Student: What surface of the target does this binder cover?

Tutor: The target is bacterial riboflavin synthase. The binder, a helical minibinder of 65 residues, covers its N-terminus, a loop rich in leucine and glycine, and a helix near its C-terminus. All structures and binding outcomes here are predictions, with no measurements behind them.

Student: The target sequence is: MFTGIIEGIGTVRKIVRRRTSHRLTIRSPFSLARVKLGESIAVNGVCLTVVARRQRSFDVDVALESLRVTTLGELGQGSPVNLERALRLHDRLGGHLVLGHVDAFGTLTKIKKYSKGPRSPTEGPSRLWRSKGPRSLIEGQEWQITFPPRLKKYILTKGSIALDGVSLTVNAIKGSHFSIYLIPYTLKCTTLKGKKPKDRLNIEVDILGKYVERWRAKSG

The starting binder is: DYEAHRRFIDFIAERLREMGVDLTEEEKEEVAEELRDDFDNVDDEELLERIFEAIERKQRAKEAR

Structure prediction before any mutation:
């Protein structure tokens, strides 16, 4: 299990194709001294088992099915990846519950960038400038992302969603798109800063939303 | 350890509250105690399923009142 709080950006160092899997060697920006073989690390939100470990690199085997149904099949040497170590119950809990089981990938279709408004929140009385953007009063980006229709019931306005393993809040839903708002810190600390329109993103819907939806369907 | 287990239940409960599912402090404690051994003995997916089933039972009991 994970929280969708990215611990660092890794780099794919090597890909070895095998009959039923690819082996990826990934450079970690943090020490792996406390990571054991057989533990999981989320790579762009995909739960993968560590099969070899060094101080600053690790190997994972990626099944062919996972390469086909996630953005992991698009990775090459030098590709940046979001990394998160498996949740330990003694750790501080942030974000939301993320299994590392990607539900689908979506396509980033639009980025709208916001600099600070004509005035900072502390400089002027007018709220009109801030009300024309997202409700955010800060610099950032609004993204529009497609999703498969089968996920619609699990995507809730103000609910949680994971994109490439990053825990985010759904800002709005319109048709086959949802929007998110990214603050500069999230862009800086994740691979999301390098994404462009037409790029794909791994989507994991909130597992608790699946449980609540299942429960309501039974009682309905 | 019970404190870690309870923090995990609290984390889940906060996310569920955002979805309109509210748990009392007593209900959270009951779930944590009911699943005390499961935290160490089942994998993450099975643990979540058991946590949700316990929560579902609490919610059904409320609706029946």
């Amino acid at each position: 299990m994970f929280t969708g709080i990215i611990e660092g950006i890794g780099t794919v160092r090597k890909i070895v194709r095998r009959r039923t899997s690819h082996r990826l060697t990934i450079r970690s920006p943090f020490s792996l001294a406390r990571v054991k073989l057989g533990e999981s690390i989320a790579v762009n939100g995909v739960c993968l088992t560590v099969v070899a470990r060094r101080q600053r690199s690790f190997d994972v085997d990626v099944a062919l099915e996972s390469l086909r149904v996630t953005t992991l099949g698009e990775l090459g040497q030098g590709s940046p990846v979001n990394l998160e170590r498996a949740l330990r119950l003694h750790d501080r809990l942030g974000g939301h519950l993320v299994l590392g089981h990607v539900d689908a990938f979506g396509t980033l279709t639009k980025i709208k960038k916001y600099s600070k408004g004509p005035r900072s929140p502390t400089e002027g009385p007018s709220r009109l400038w801030r009300s024309k953007g997202p409700r955010s009063l800060i610099e950032g980006q609004e993204w529009q992302i497609t999703f498969p229709p089968r996920l619609k019931k699990y995507i809730l306005t103000k609910g949680s969603i994971a994109l490439d393993g990053v825990s985010l809040t759904v800002n709005a839903i319109k048709g086959s798109h949802f929007s998110i708002y990214l603050i500069p810190y999230t862009l800086k600390c994740t691979t999301l800063k390098g994404k462009k329109p037409k790029d794909r993103l791994n989507i994991e819907v909130d597992i608790l939303g699946k449980y609540v939806e299942r429960w309501r369907a039974k009682s309905g | 350890d019970y404190e870690a287990h309870r923090r995990f239940i609290d984390f889940i409960a906060e996310r569920l509250r955002e979805m309109g599912v509210d748990l009392t402090e007593e209900e959270k404690e009951e779930v944590a105690e009911e699943l005390r051994d499961d935290f160490d003995n089942v994998d993450d997916e099975e643990l979540l399923e058991r946590i949700f089933e316990a929560i579902e039972r609490k919610q059904r009991a409320k609706e029946a009142r």

Binder R15 touches target H96 and L208, M19 meets target D206, L208, G209 and R216, and V21 rests on target V212 and W215. What does R15Q+M19Y+V21I do to affinity?

Tutor: It raises predicted affinity, and this mutant becomes the parent sequence. In the binder's first helix, Q15 adds a hydrogen bond to the target's L97 backbone, while Y19 reaches target L156 and V212 and hydrogen-bonds to D206. I21, in the following loop, keeps valine's partners. Fuller packing and the new bonds probably help, though no single mutation can be credited.

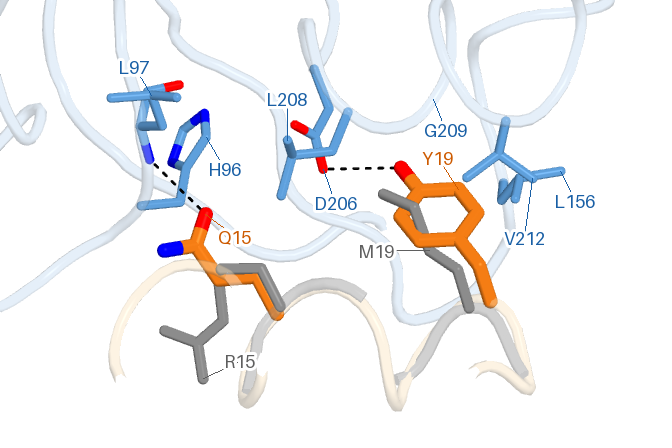
M19Y and R15Q are shown with old side chains gray, new ones orange, and target residues including H96, L97, L156 and D206 blue. Dashes in these pictures mark polar contacts in a single prediction; the discussion ignores those that don't recur across predictions.

Student: Binder A4 touches target L89, F11 lies along the target loop from L93 to L97, and E45 meets target H101. Does A4L+F11Q+E45M impair binding?

Tutor: Yes, modelled binding is impaired, so the parent sequence stays. L4 shifts to target H90 and M45 to target L99. Q11 retains only target L93, bonding to its backbone. A small amide probably cannot replace a broad ring lying against the loop's glycines.

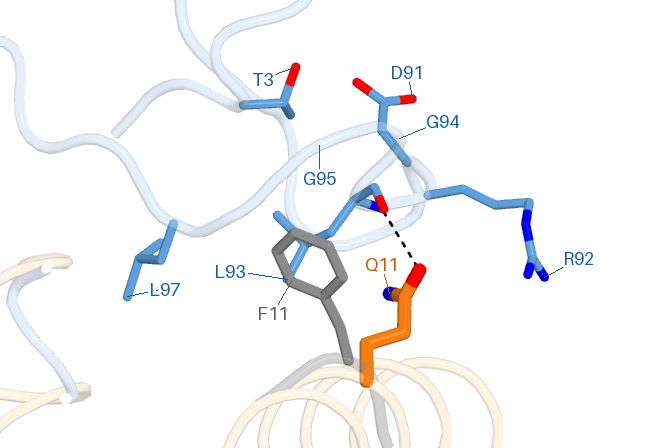
F11Q is shown beside target L93, G94, G95 and L97.

Student: Binder I21 touches target V212 and W215. In the third helix, F52 shares those partners plus Y211, and R60 hydrogen-bonds to target S219. What does I21A+F52Y+R60K do to the binder's affinity?

Tutor: It lowers computed affinity, and the mutant is dropped. A21 has no lasting contact, Y52 keeps the same partners, and K60 leans on target W215. Alanine may leave a gap, or tyrosine's hydroxyl may suit this greasy patch poorly.

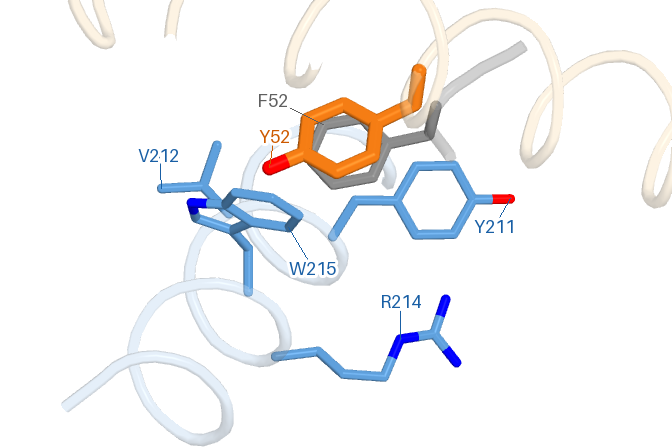
F52Y is shown with target Y211, V212, R214 and W215.

Student: Binder F11 covers the target loop, Q15 bonds to that loop's backbone, and Y19 spans target L156, D206 and the helix. Does F11L+Q15Y+Y19L make the binder stick better?

Tutor: No, predicted binding is far worse, and the parent sequence stands. The binder cannot be placed reliably, so its new contacts are unknown. Removing two rings and two hydrogen-bonding groups while enlarging position 15 plausibly spoils the first helix's fit.

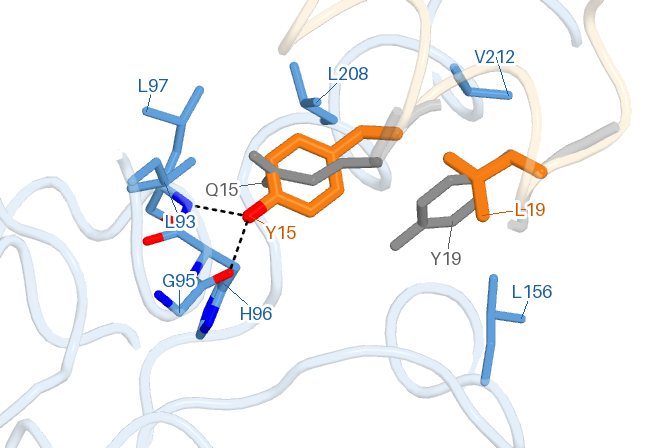
Y19L and Q15Y are shown near target H96, L97, L156 and L208.

Student: Binder E30, in the second helix, has no consistent target contact. Does E30Q make this a weaker binder?

Tutor: Not weaker, just about equivalent in the prediction, and it is not kept. Q30 also stays clear of the target, which is probably why losing the charge matters little.

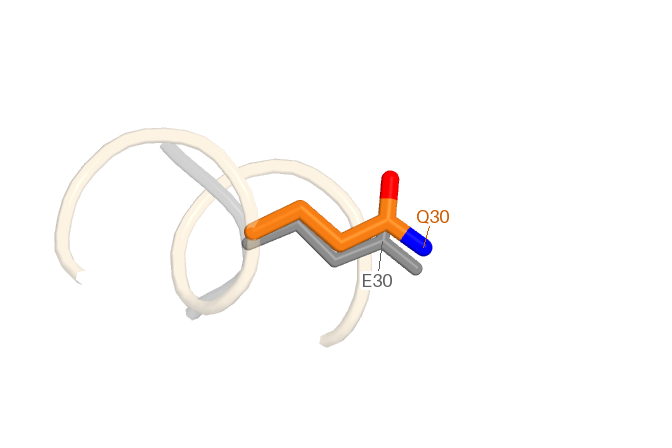
E30Q is shown with no target residue close enough to draw.

Student: Binder F8 sits among target M1 and loop leucines, L16 touches target L208, and E18 lies near the similarly charged target D206. What does F8H+L16K+E18I do to affinity?

Tutor: It sharply reduces predicted affinity, so the mutant is discarded. No dependable bound arrangement emerges. The likely cost is putting polar histidine and charged lysine against hydrophobic surface, which could mask whatever E18I does.

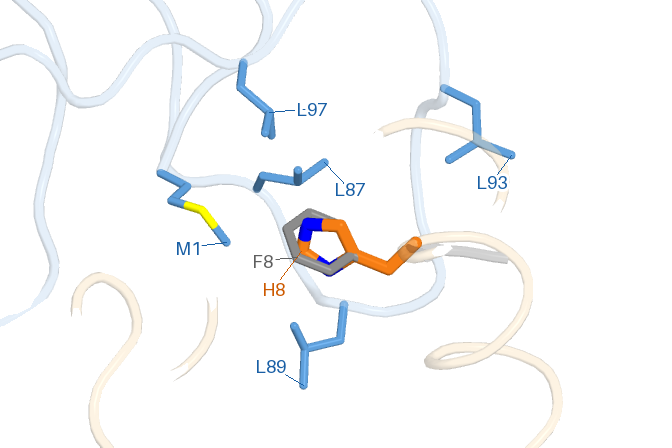
F8H is shown among target M1, L87, L89 and L97.

Student: Binder A4 rests on target L89. Does A4L alone impair binding?

Tutor: No, computed binding is left intact, and the parent sequence is unchanged. L4 touches target L89 and H90, and binder R7 gains bonds to the loop backbone, while binder D1 loses target H90. This suggests that the earlier loss with A4L+F11Q+E45M owes more to the other two mutations.

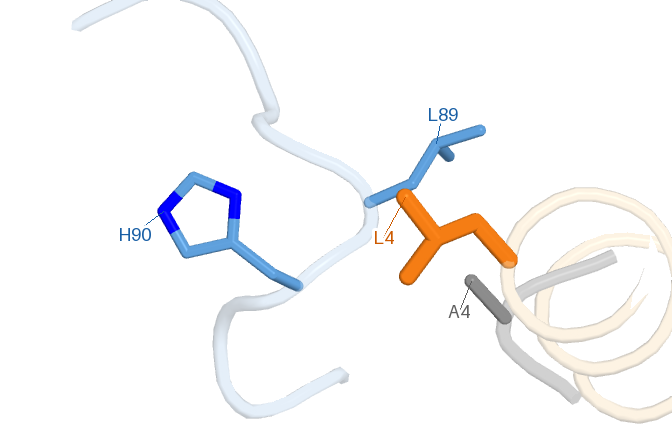
A4L is shown next to target L89 and H90.

Student: Binder E18 still sits near the negative charge of target D206. What does E18V do to the binder's affinity?

Tutor: It raises modelled affinity, and E18V joins the parent sequence. V18 nestles against target L156, K158 and G159. Here one mutation earns the credit, probably because it both removes charge repulsion and adds nonpolar packing.

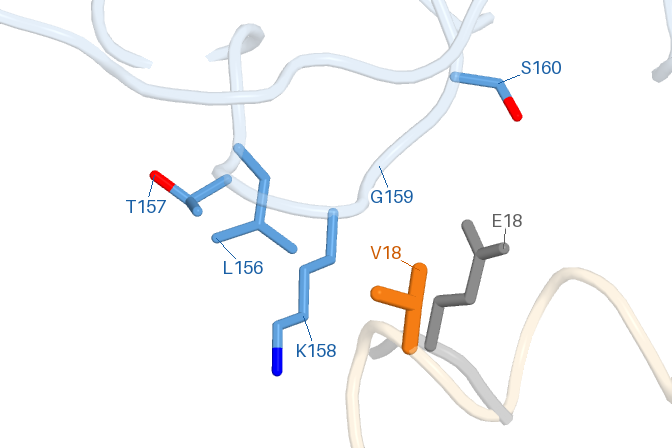
E18V is shown beside target L156, K158 and G159.

Student: Binder A4 touches target L89, E56 touches target W215 and forms a salt bridge with K218, and R60 bonds to target S219. Does A4L+E56Q+R60E make the binder stick better?

Tutor: Yes, predicted binding improves, and all three carry forward. L4 adds target H90, and binder R7 bonds to the backbone of target L89 and D91. Q56 loses the salt bridge but stays on target W215, which E60 now both touches and hydrogen-bonds. Since A4L alone is neutral in the previous parent sequence, the third-helix pair is the likelier cause, perhaps because glutamate can accept a bond from tryptophan's ring NH.

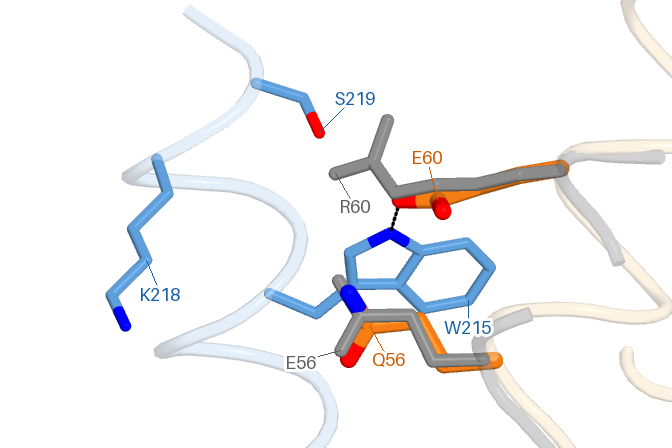
R60E and E56Q are shown with target W215, K218 and S219.

Student: Binder L48, in the third helix, lies against target L97, I207 and Y211. Does L48H make a weaker binder?

Tutor: Not weaker; it is expected to be about equivalent, and leucine stays. H48 trades target I207 for M1 and L99, and hydrogen-bonds to target Y211. That bond may offset the cost of a more polar side chain and some lost first-helix packing.

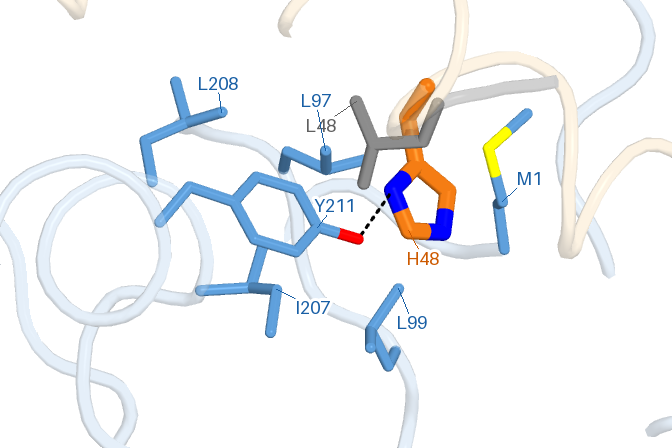
L48H is shown among target M1, L97, L99, I207 and Y211.

Student: Binder F11 spans target L93 to L97, L16 touches target L208, and Q56 touches target W215. What does F11M+L16Y+Q56V do to affinity?

Tutor: It greatly reduces computed affinity, and none is kept. M11 holds only target L93, Y16 adds target V212, and V56 remains on target W215. Binder R7 loses its bonds to the loop, and binder I12 loses target L208. The missing ring is again a suspect, though bulky Y16 may also push the first helix outward.

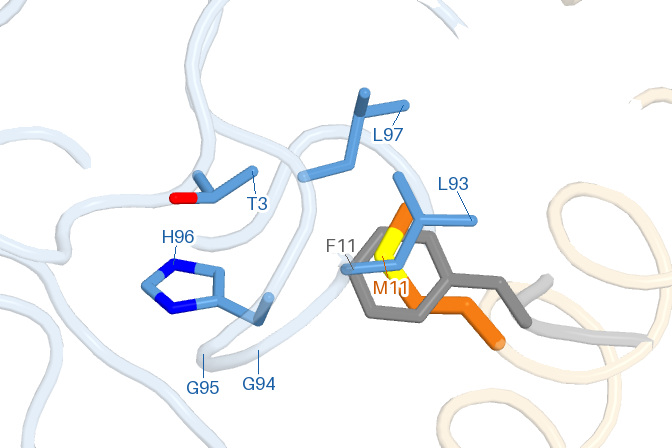
F11M is shown along target L93, G94, G95, H96 and L97.

Student: Binder L4 touches target L89 and H90, E45 now meets target L99, and E60 bonds to target W215. Does L4F+E45M+E60K impair binding?

Tutor: Yes, predicted binding is impaired, so the parent sequence remains. F4 touches target L89 and L93, while binder F8 and F39 lose L89. M45 stays on target L99, and K60 has no stable partner. Crowding around target L89 or the lost bond to W215 could each be responsible.

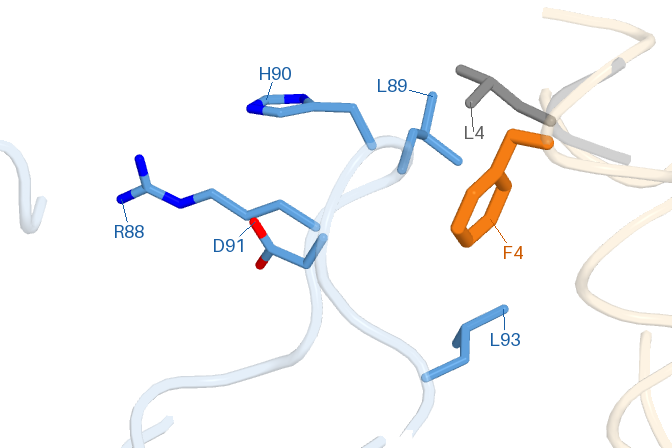
L4F is shown near target L89, H90 and L93.

Student: Binder F11 covers the loop, E49 touches target Y211 and pairs with R214, and Q59 rests on target W215. What does F11W+E49W+Q59F do to the binder's affinity?

Tutor: Nothing meaningful; modelled affinity holds steady, and the mutant is not adopted. W11 keeps most loop contacts, reaches target T3 and L87, and bonds to the target's G94 backbone. W49 lies against target Y211 and R214 without the salt bridge, and F59 loses contact. Another ring seems acceptable at position 11, although gains and losses may be cancelling.

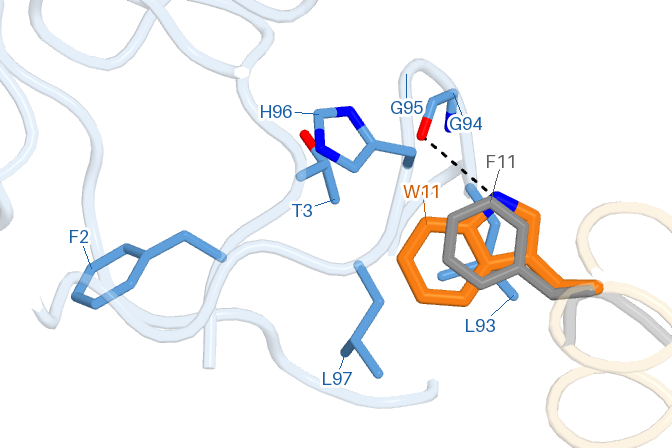
F11W is shown with target T3, L93, G94, H96 and L97.

Student: Binder I21 now touches only target W215. Does I21R make this a weaker binder?

Tutor: Not weaker, just comparable as predicted, and isoleucine is retained. R21 touches target V212 instead. Arginine's long carbon stem can probably stand in for a hydrophobic side chain here.

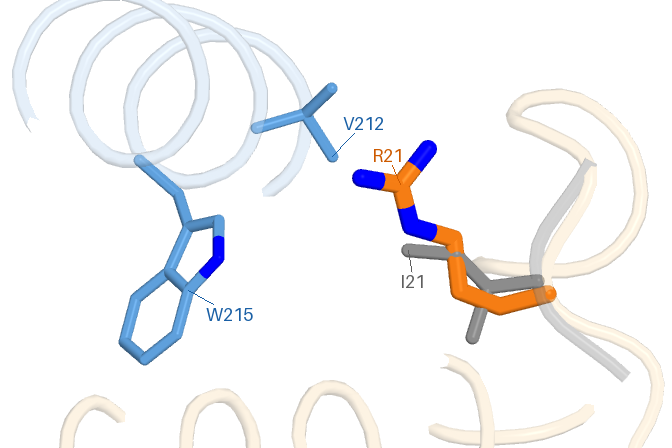
I21R is shown beside target V212 and W215.

Student: Binder R7 bonds to the backbone of target L89 and D91, I21 touches target W215, and F52 sits against target Y211, V212 and W215. Does R7K+I21S+F52L make the binder stick better?

Tutor: No, computed binding is far worse, and the mutant is set aside. K7 only grazes target L93, S21 has no persistent contact, and L52 meets target L208 and Y211 but misses V212 and W215. Binder E60 also loses its bond to W215. The hold on both loop and helix probably loosens at once.

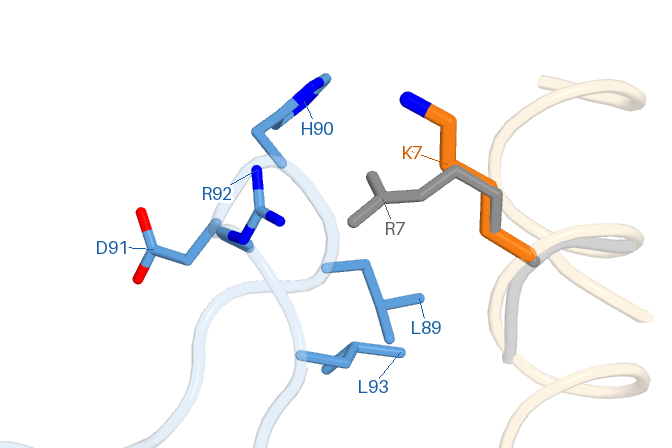
R7K is shown near target L89, D91 and L93.

Student: Which design is best overall?

Tutor: The one carrying A4L+R15Q+E18V+M19Y+V21I+E56Q+R60E. It is predicted to bind far better than the start, with a confidently modelled interface. Its sequence is: DYELHRRFIDFIAEQLRVYGIDLTEEEKEEVAEELRDDFDNVDDEELLERIFEAIQRKQEAKEAR

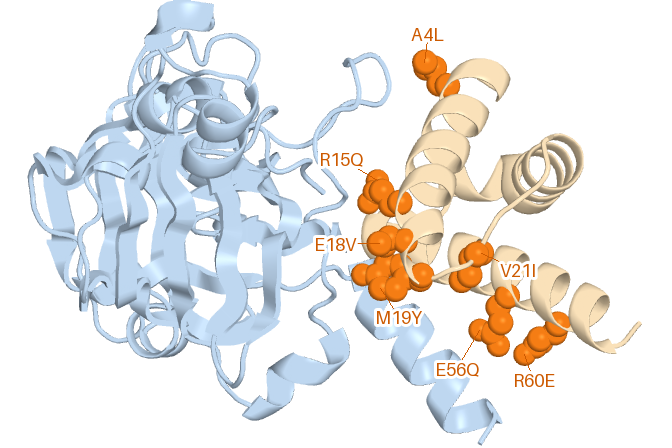
The final complex is shown with the target pale blue, the binder pale orange, and side chains that differ from the start as orange spheres.

Student: What does this target want from a binder?

Tutor: The predictions favor a hydrophobic face with well-placed hydrogen bonds. Against the target loop, they favor binder F8, an aromatic ring at 11, and R7 and Q15 bonding to backbone. Near target L156, D206 and L208, they favor leucine at binder position 16, uncharged valine at 18 and tyrosine at 19. Around target Y211 and W215, they favor binder F52, Q56, E60 and enough side chain at 21 to reach the helix. Binder positions 30 and 48 tolerate the polar replacements tried.

They disfavor negative charge beside target D206, along with mutants that remove the ring at binder position 11, make 8 and 16 polar, or shrink 21 while altering 52. Only the gain at 18 is isolated by a single mutation, so the other preferences remain inferences from combined changes.